# Side-chain substitutions in a minibinder against a DUF4326 domain-containing protein

The target, a DUF4326 domain-containing protein or one domain of it: MCEVVNKKHEPYDVYIGRGSKWGNPFVIGRDGTREEVIAKYRVWLWQEIKAERITWHDLTSLEGKRLGCFCKPLPCHGDVIKSAMCWAFSL

The starting minibinder, 94 residues long: SLERLERLARRVREAAKELRKEAAKDKEFGRIFDEYVRDVEALINNPKATSRNARLVLAKAAQRISSKRHAKILEKLYKAVIRYFKYLEALRRQ

Here is the predicted structure of the unmutated complex.
């Protein structure tokens, strides 16, 4: 699969934070708690997949990569991306 | 059964031959596709290979292309490949 790493502490291959196509548009505090923001991201990511703005090719290309975020070891939207990858590989 | 596993392996080879006709229309993608097929054949012949190996081999090819048409060709072949490895792993758990 892939690994989500904190880019402040570990090398990474793909940036998944704000400014990237993988970035979470929801902000902790403004848009809810960490858990609520991750839940909103899950809905948002599925909408992007259905619209083909994020494709099967995009998701499968992440396999074996370290996904760089600022949030680990805390839960984050990278965990949702990993779940979407599982879906993409099960097709 | 071993008979079903062999059928699934044949389906991979048949899909590769069919899809190669479309893949070969682009010289660069044709080479990427042929490398993918060779990697898949090596995995089928490897008694320790798993679906994780199949995913990594696909990702290597996918990371070298940007065309949606080429990605669809990879996806079609991968569907046959993953069915083979999922069944192989089910047999191993018996």
């Amino acid at each position: 699969m892939c690994e989500v790493v904190n880019k402040k502490h570990e090398p990474y291959d793909v940036y998944i934070g704000r400014g990237s196509k993988w970035g979470n548009p929801f902000v902790i505090g403004r848009d809810g708690t960490r858990e609520e923001v991750i839940a909103k991201y899950r809905v948002w990511l599925w909408q992007e997949i259905k619209a083909e703005r994020i494709t099967w090719h995009d998701l499968t290309s992440l396999e074996g990569k370290r996904l760089g975020c600022f949030c680990k070891p805390l839960p984050c939207h990278g965990d949702v991306i990993k779940s979407a990858m599982c879906w993409a590989f099960s097709l | 059964s071993l008979e079903r596993l062999e059928r699934l392996a044949r389906r991979v080879r048949e899909a590769a031959k069919e899809l190669r006709k479309e893949a070969a229309k682009d010289k660069e993608f044709g080479r990427i596709f042929d490398e993918y097929v060779r990697d898949v054949e090596a995995l089928i012949n490897n008694p320790k290979a798993t679906s994780r190996n199949a995913r990594l081999v696909l990702a290597k090819a996918a990371q070298r292309i940007s065309s949606k048409r080429h990605a669809k060709i990879l996806e079609k072949l991968y569907k046959a490949v993953i069915r083979y490895f999922k069944y192989l792993e089910a047999l191993r758990r018996q």

The site combines exposed hydrophobic groups, target W56, F89 and L91, with polar ones, including target H57, S61 and the acidic E63. The binder covers it with helices 3 and 4 and the loop between them. Binder L58 and Y78 lie against target W56 and F89, binder R55 forms a salt bridge with target E63, and binder A62, I65 and A71 surround target H57.

All structures and changes in binding here come from a computer model's assessment of predicted interfaces, not from measurements. Each variant is built on and compared with the template, the best design so far. Substitutions are always in the binder, and target residues are labelled as such.

## R52M and K79R

With R52M in helix 3 and K79R in helix 4, predicted affinity rises sharply. M52 gives up a marginal contact with target M1, while R79 rests against target L91 as the lysine did. These small differences do not explain so large a gain. Both substitutions enter the template.

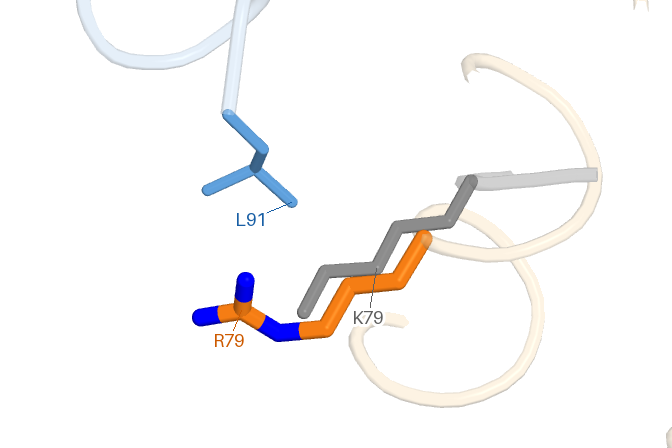
K79R beside target L91, with the old side chain in gray, the new one in orange and the target in blue. Each close-up shows one of several predicted models, with close polar atoms joined by dashes; some don't hold up in repeat predictions, and the text doesn't count them.

## R55W, E75M and R79F

Combining R55W, E75M and R79F makes predicted affinity fall steeply. In the template, R55 pairs with target E63, E75 lies against target W56, and R79 meets target L91. The variant cannot be placed reliably, but tryptophan cannot form a salt bridge, which is one plausible cost.

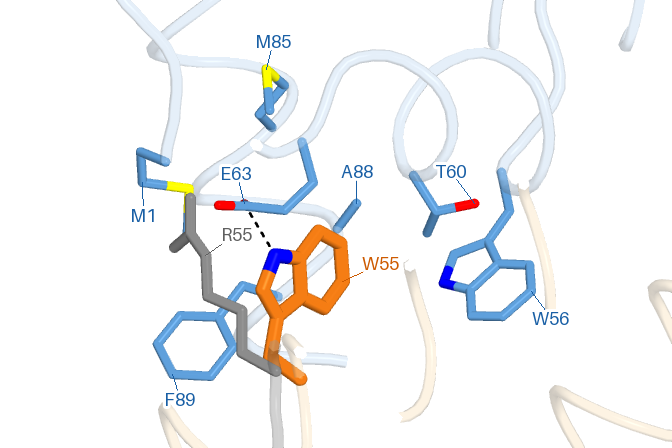
R55W among target residues including W56, E63 and F89.

## K72N and Y78E

Predicted affinity falls sharply with K72N and Y78E, both in helix 4. The template's K72 forms a salt bridge with target E52, while Y78 contacts target W56 and F89 and hydrogen-bonds to the latter's backbone. No dependable binding geometry emerges; losing either the charge or the ring could be responsible.

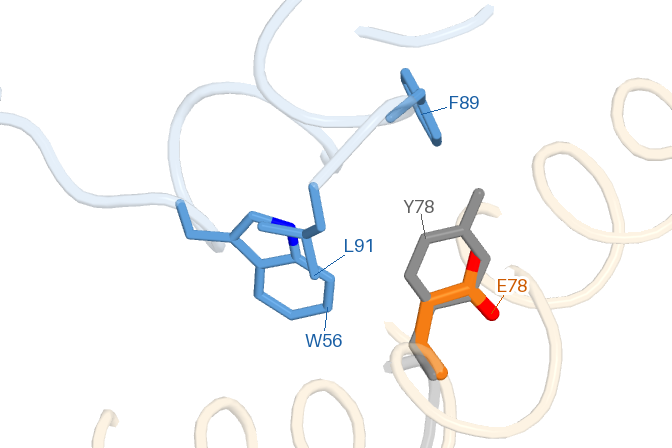
Y78E near target W56, F89 and L91, with the variant overlaid on the template's pose.

## D39E, L56R and Q63R

D39E, L56R and Q63R bring a large fall in predicted affinity. Position 39, in helix 2, has no lasting target contact either way. R56 adds a salt bridge to target E63. R63 keeps the glutamine's hydrogen bonds to the backbone of target S61 and E63, but puts positive charge beside target K65. That repulsion, along with lost packing from helix 4 onto target S90 and L91, may outweigh the added contacts.

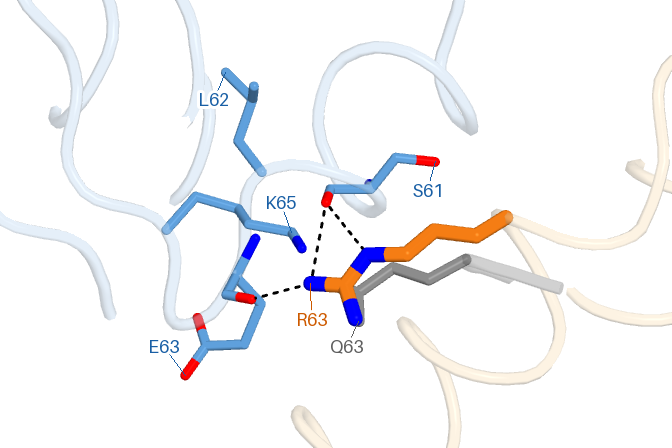
Q63R with target S61, L62, E63 and K65.

## E75D, I82A and K86Y

For E75D, I82A and K86Y, predicted affinity falls far below the template's. Along helix 4, these shorten the side chain facing target W56, trim one that grazes target F89, and replace the lysine that hydrogen-bonds to the backbone of target S90. The resulting complex is too uncertain to show which matters most.

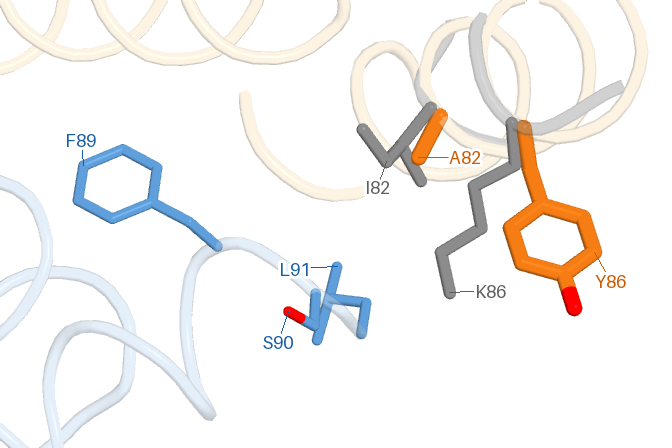
K86Y and I82A near target F89, S90 and L91, superimposed on the template's pose.

## L56H, A59D and L74Q

When L56H, A59D and L74Q are made together, predicted affinity falls heavily. L56 and A59 both sit against target E63 in the template, and L74 only brushes target W56. The new contacts cannot be assigned with confidence, though an aspartate at 59 would plausibly repel target E63.

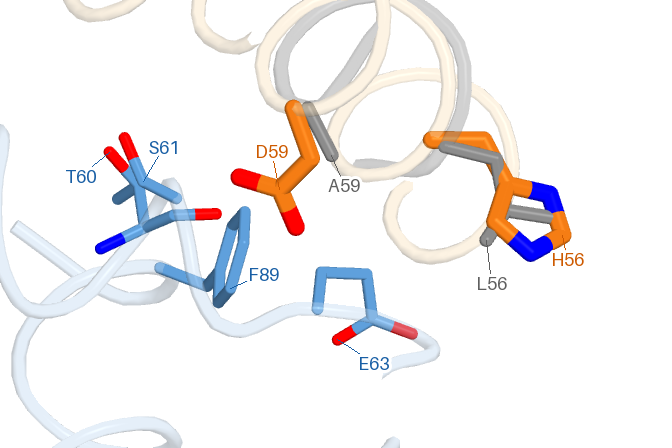
L56H and A59D near target T60, S61, E63 and F89, overlaid on the template's pose.

## R55A, Q63N and E75F

A steep fall in predicted affinity follows R55A, Q63N and E75F. Alanine removes the charge that pairs with target E63, asparagine may be too short to reach the target backbone as Q63 does, and phenylalanine adds bulk beside target W56. These are inferences from the template, since the variant's placement is unresolved.

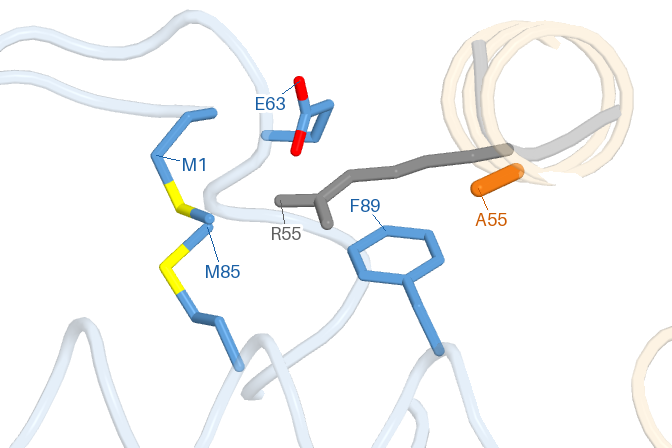
R55A with target M1, E63, M85 and F89, shown in the template's pose.

## I65N and A71W

With I65N in the loop and A71W in helix 4, predicted affinity falls greatly. Both original side chains nestle against target H57, which also hydrogen-bonds to the backbone of I65. The model finds no convincing arrangement for the variant. Asparagine offers less hydrophobic surface, and tryptophan may overfill the space that alanine occupies.

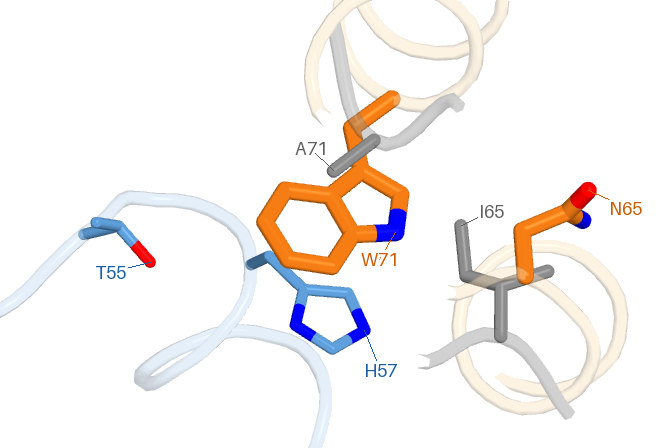
A71W and I65N beside target T55 and H57.

## L58F, E75D and Y78E

Predicted affinity falls a long way with L58F, E75D and Y78E. All three original residues touch target W56, and L58 and Y78 also meet target F89. Without a trustworthy structure, one reasonable reading is that reshaping so much of the surface facing these rings spoils the fit.

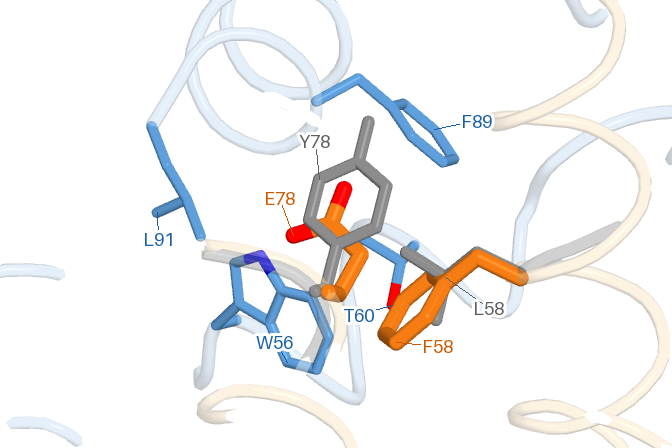
Y78E and L58F near target W56, T60, F89 and L91, laid over the template's pose.

## L56Q, L58V and K68Q

L56Q, L58V and K68Q make predicted affinity rise. Q56 lets go of target E63, and the smaller V58 loses target T60 but keeps target W56 and F89. Q68 reaches target T55, where the lysine had no stable partner. Elsewhere, A59 gains contact with target F89 and L74 with target W56, suggesting a closer fit, though no single substitution can be credited. All three are carried forward.

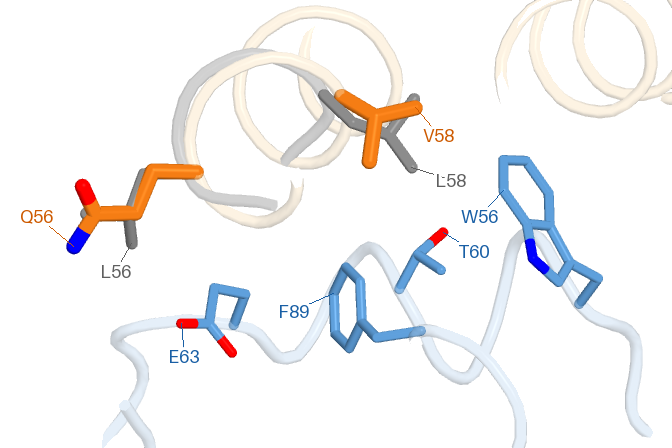
L58V and L56Q with target W56, T60, E63 and F89.

## E75D, R79S and K86I

With E75D, R79S and K86I, the fall in predicted affinity is large. The template's E75 spans target W56 and L91, R79 also meets target L91, and K86 bonds to the backbone of target S90. The variant has no reliable docked structure, but shorter side chains probably lose reach, and isoleucine's cannot donate a hydrogen bond.

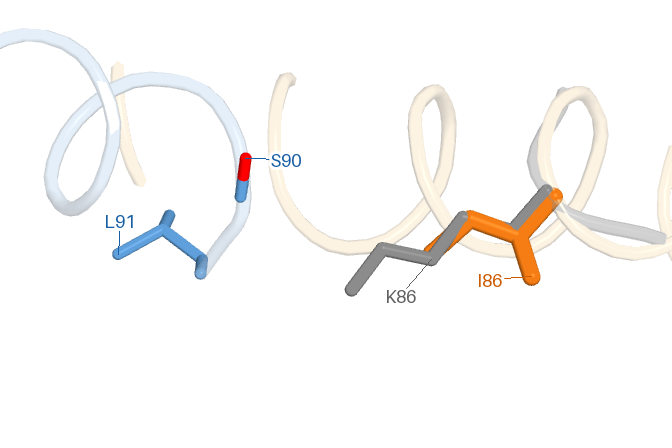
K86I beside target S90 and L91, superimposed on the template's pose.

## Q56D, Q68N and I82Y

Predicted affinity falls with Q56D, Q68N and I82Y. D56 places a negative charge near target E63, and N68 only skims target T55, which the longer glutamine leans on. Y82 gains contact with target S90 while K86 loses its hold there. Any of these changes could contribute.

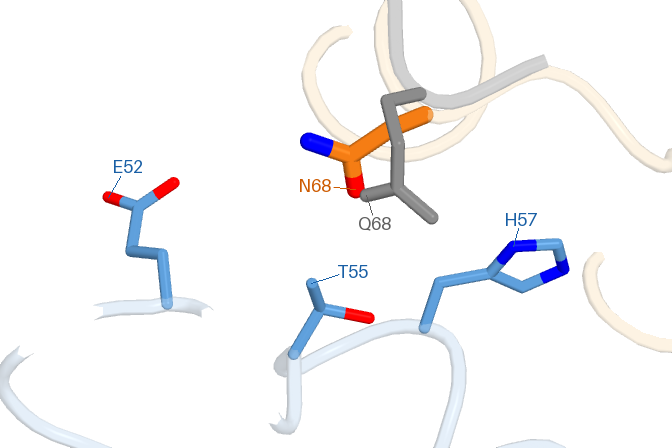
Q68N near target E52, T55 and H57.

## M52R, Q56L and A62V

On making M52R, Q56L and A62V, predicted affinity rises. The first two restore starting residues: R52 has no persistent partner, while L56 regains target E63. V62, in helix 3, keeps its backbone hydrogen bond to target H57 and adds side-chain contact with target W56, H57 and T60. Fuller packing at 56 and 62 plausibly outweighs L74 easing away from target W56. This variant becomes the template.

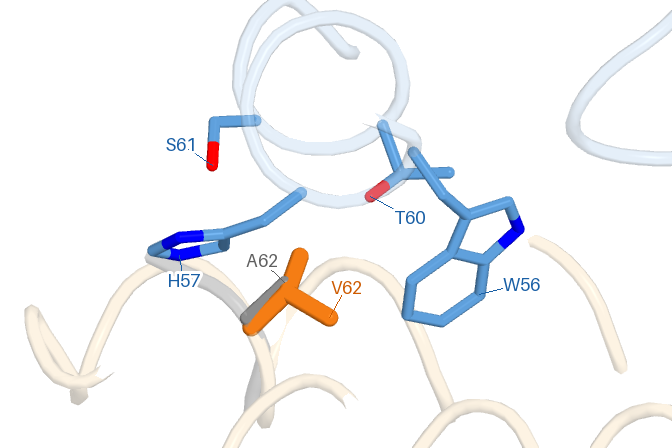
A62V among target W56, H57, T60 and S61.

## E75Y and K86I

E75Y and K86I produce a sharp fall in predicted affinity. Y75 still meets target W56 and L91, but I86 loses both the hydrogen bond and the packing at target S90. K72 also parts from target E52, and R79 from target L91, suggesting a loosening along helix 4.

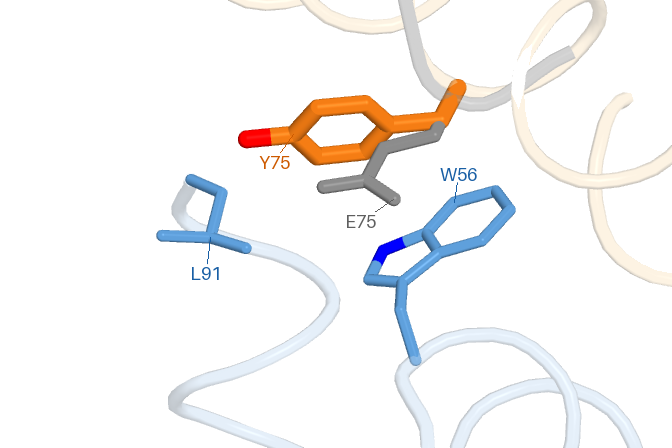
E75Y beside target W56 and L91.

## Q68F, L74H and Y78F

Predicted affinity falls steeply for Q68F, L74H and Y78F. Neither F68 nor H74 holds a target contact. F78 still meets target W56 but loses target F89, whose backbone was bonded to the tyrosine. The binder shifts, taking V58 and V62 off target W56. The missing hydroxyl may contribute, though its effect is not isolated.

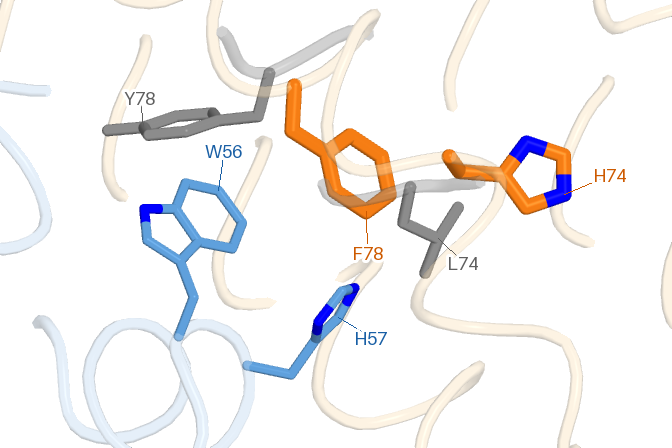
Y78F and L74H near target W56 and H57, with the old binder overlaid on the new pose.

## S66V, K72Y and E75D

Together, S66V, K72Y and E75D cause a large fall in predicted affinity. Loop position 66 remains at the fringe of target H57. The likelier costs lie in helix 4: Y72 loses the salt bridge to target E52, and D75 keeps target W56 but no longer reaches target L91. Y78, R79 and K86 also lose packing contacts.

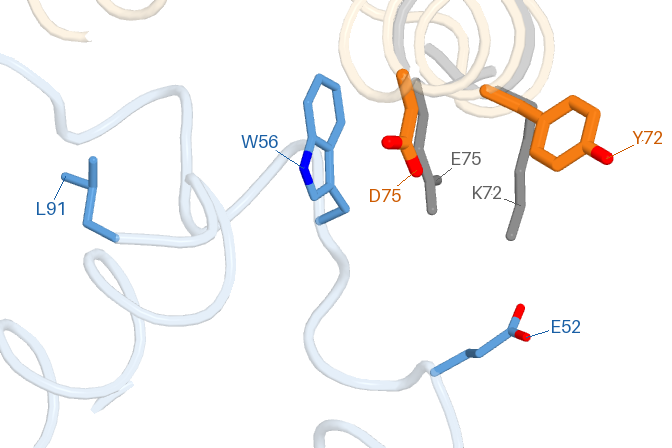
E75D and K72Y with target E52, W56 and L91.

## Q68L, Y78H and I82Y

With Q68L, Y78H and I82Y, predicted affinity falls. L68 stays against target T55, and H78 preserves the tyrosine's contacts, including the hydrogen bond to the backbone of target F89. Y82 bonds to target S90 as K86 loses it. Both variants containing I82Y displace this lysine contact, which suggests an unfavorable trade.

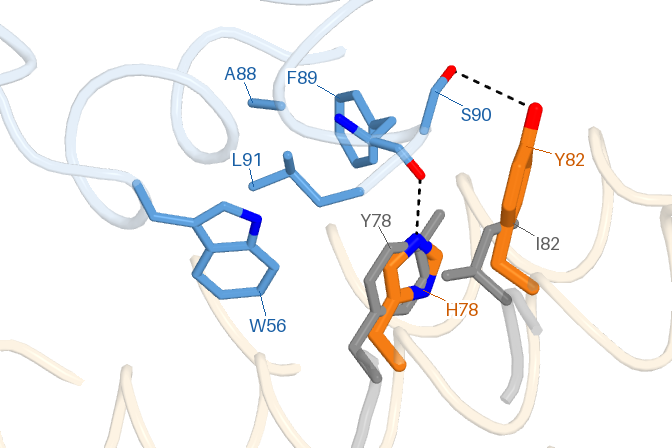
Y78H and I82Y among target residues including W56, F89 and S90.

## V58A, S66T and R79K

V58A, S66T and R79K lead to a fall in predicted affinity. T66 and K79 keep much the same contacts, but A58 loses target W56 and F89, and R55 fits less closely against target E63. Alanine is probably too small here, although undoing K79R may also matter.

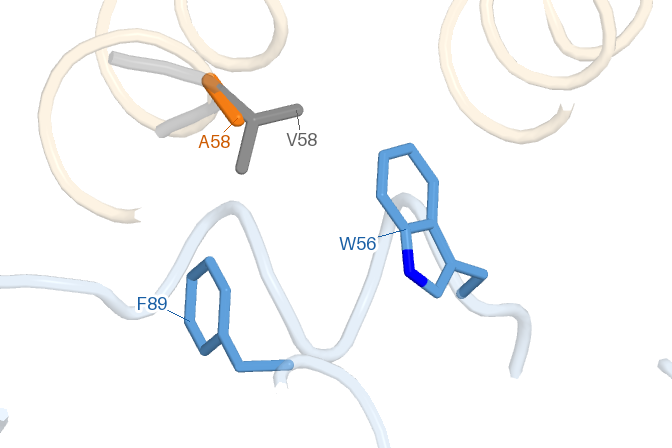
V58A beside target W56 and F89.

## I65Q and E75S

Predicted affinity falls sharply with I65Q and E75S. Q65 retains the backbone hydrogen bond to target H57 but loses the isoleucine's side-chain contact. S75 still touches target W56, yet neither it nor R79 reaches target L91. Reduced packing at both places is a likely cause.

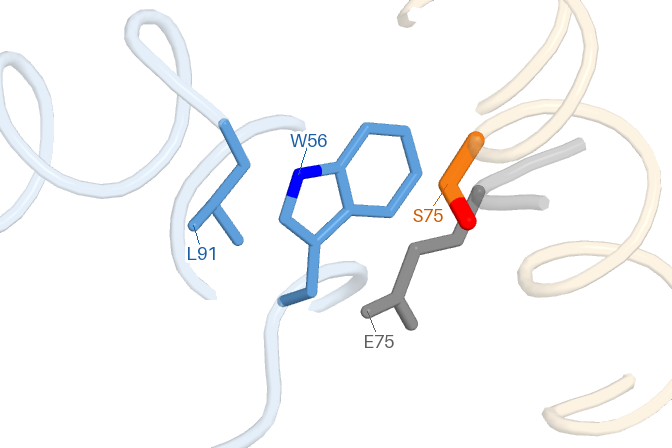
E75S beside target W56 and L91.

## The final design

The best design overall is the template formed by M52R, Q56L and A62V: SLERLERLARRVREAAKELRKEAAKDKEFGRIFDEYVRDVEALINNPKATSRNARLVVAKAVQRISSQRHAKILEKLYRAVIRYFKYLEALRRQ

It differs from the start by L58V, A62V, K68Q and K79R. Its predicted affinity is far higher, and its interface is modelled with confidence.

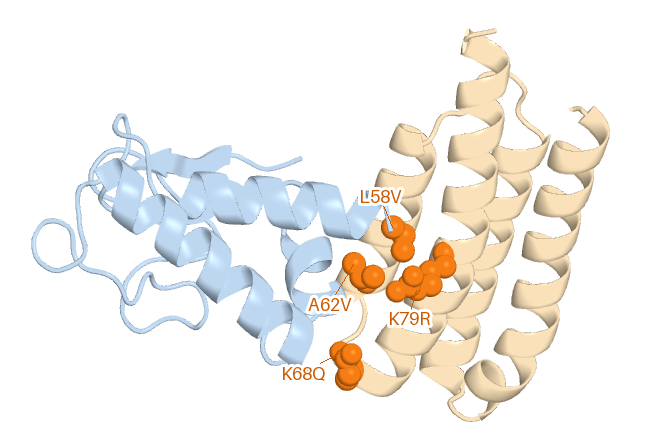
The final complex, with the target in pale blue, the binder in pale orange and side chains that differ from the start as orange spheres.

## What this target wants from a binder

Every variant combines substitutions, so preferences at single positions are inferences. At the center, the predictions favor compact hydrophobic side chains: V58 and V62 against target W56, and I65 and a small A71 around target H57. Position 78 appears to need a ring that can also donate a hydrogen bond to the backbone of target F89, as tyrosine does.

Around target E63, they favor a positive R55, nonpolar L56 and A59, and a neutral Q63 that bonds to the target backbone. Along helix 4 they favor long polar side chains, whose carbon stems can also pack: Q68 at target T55, K72 at target E52, E75 across target W56 and L91, R79 at target L91, and K86 at target S90.

The predictions argue against acids at 56, 59 or 78, a positive charge at 63, alanine at 58, polar residues at 65, and large rings at 71 or 82. Every variant that replaces R55, I65, K72, E75 or K86 shows a large fall in predicted affinity, so these are the first residues to preserve.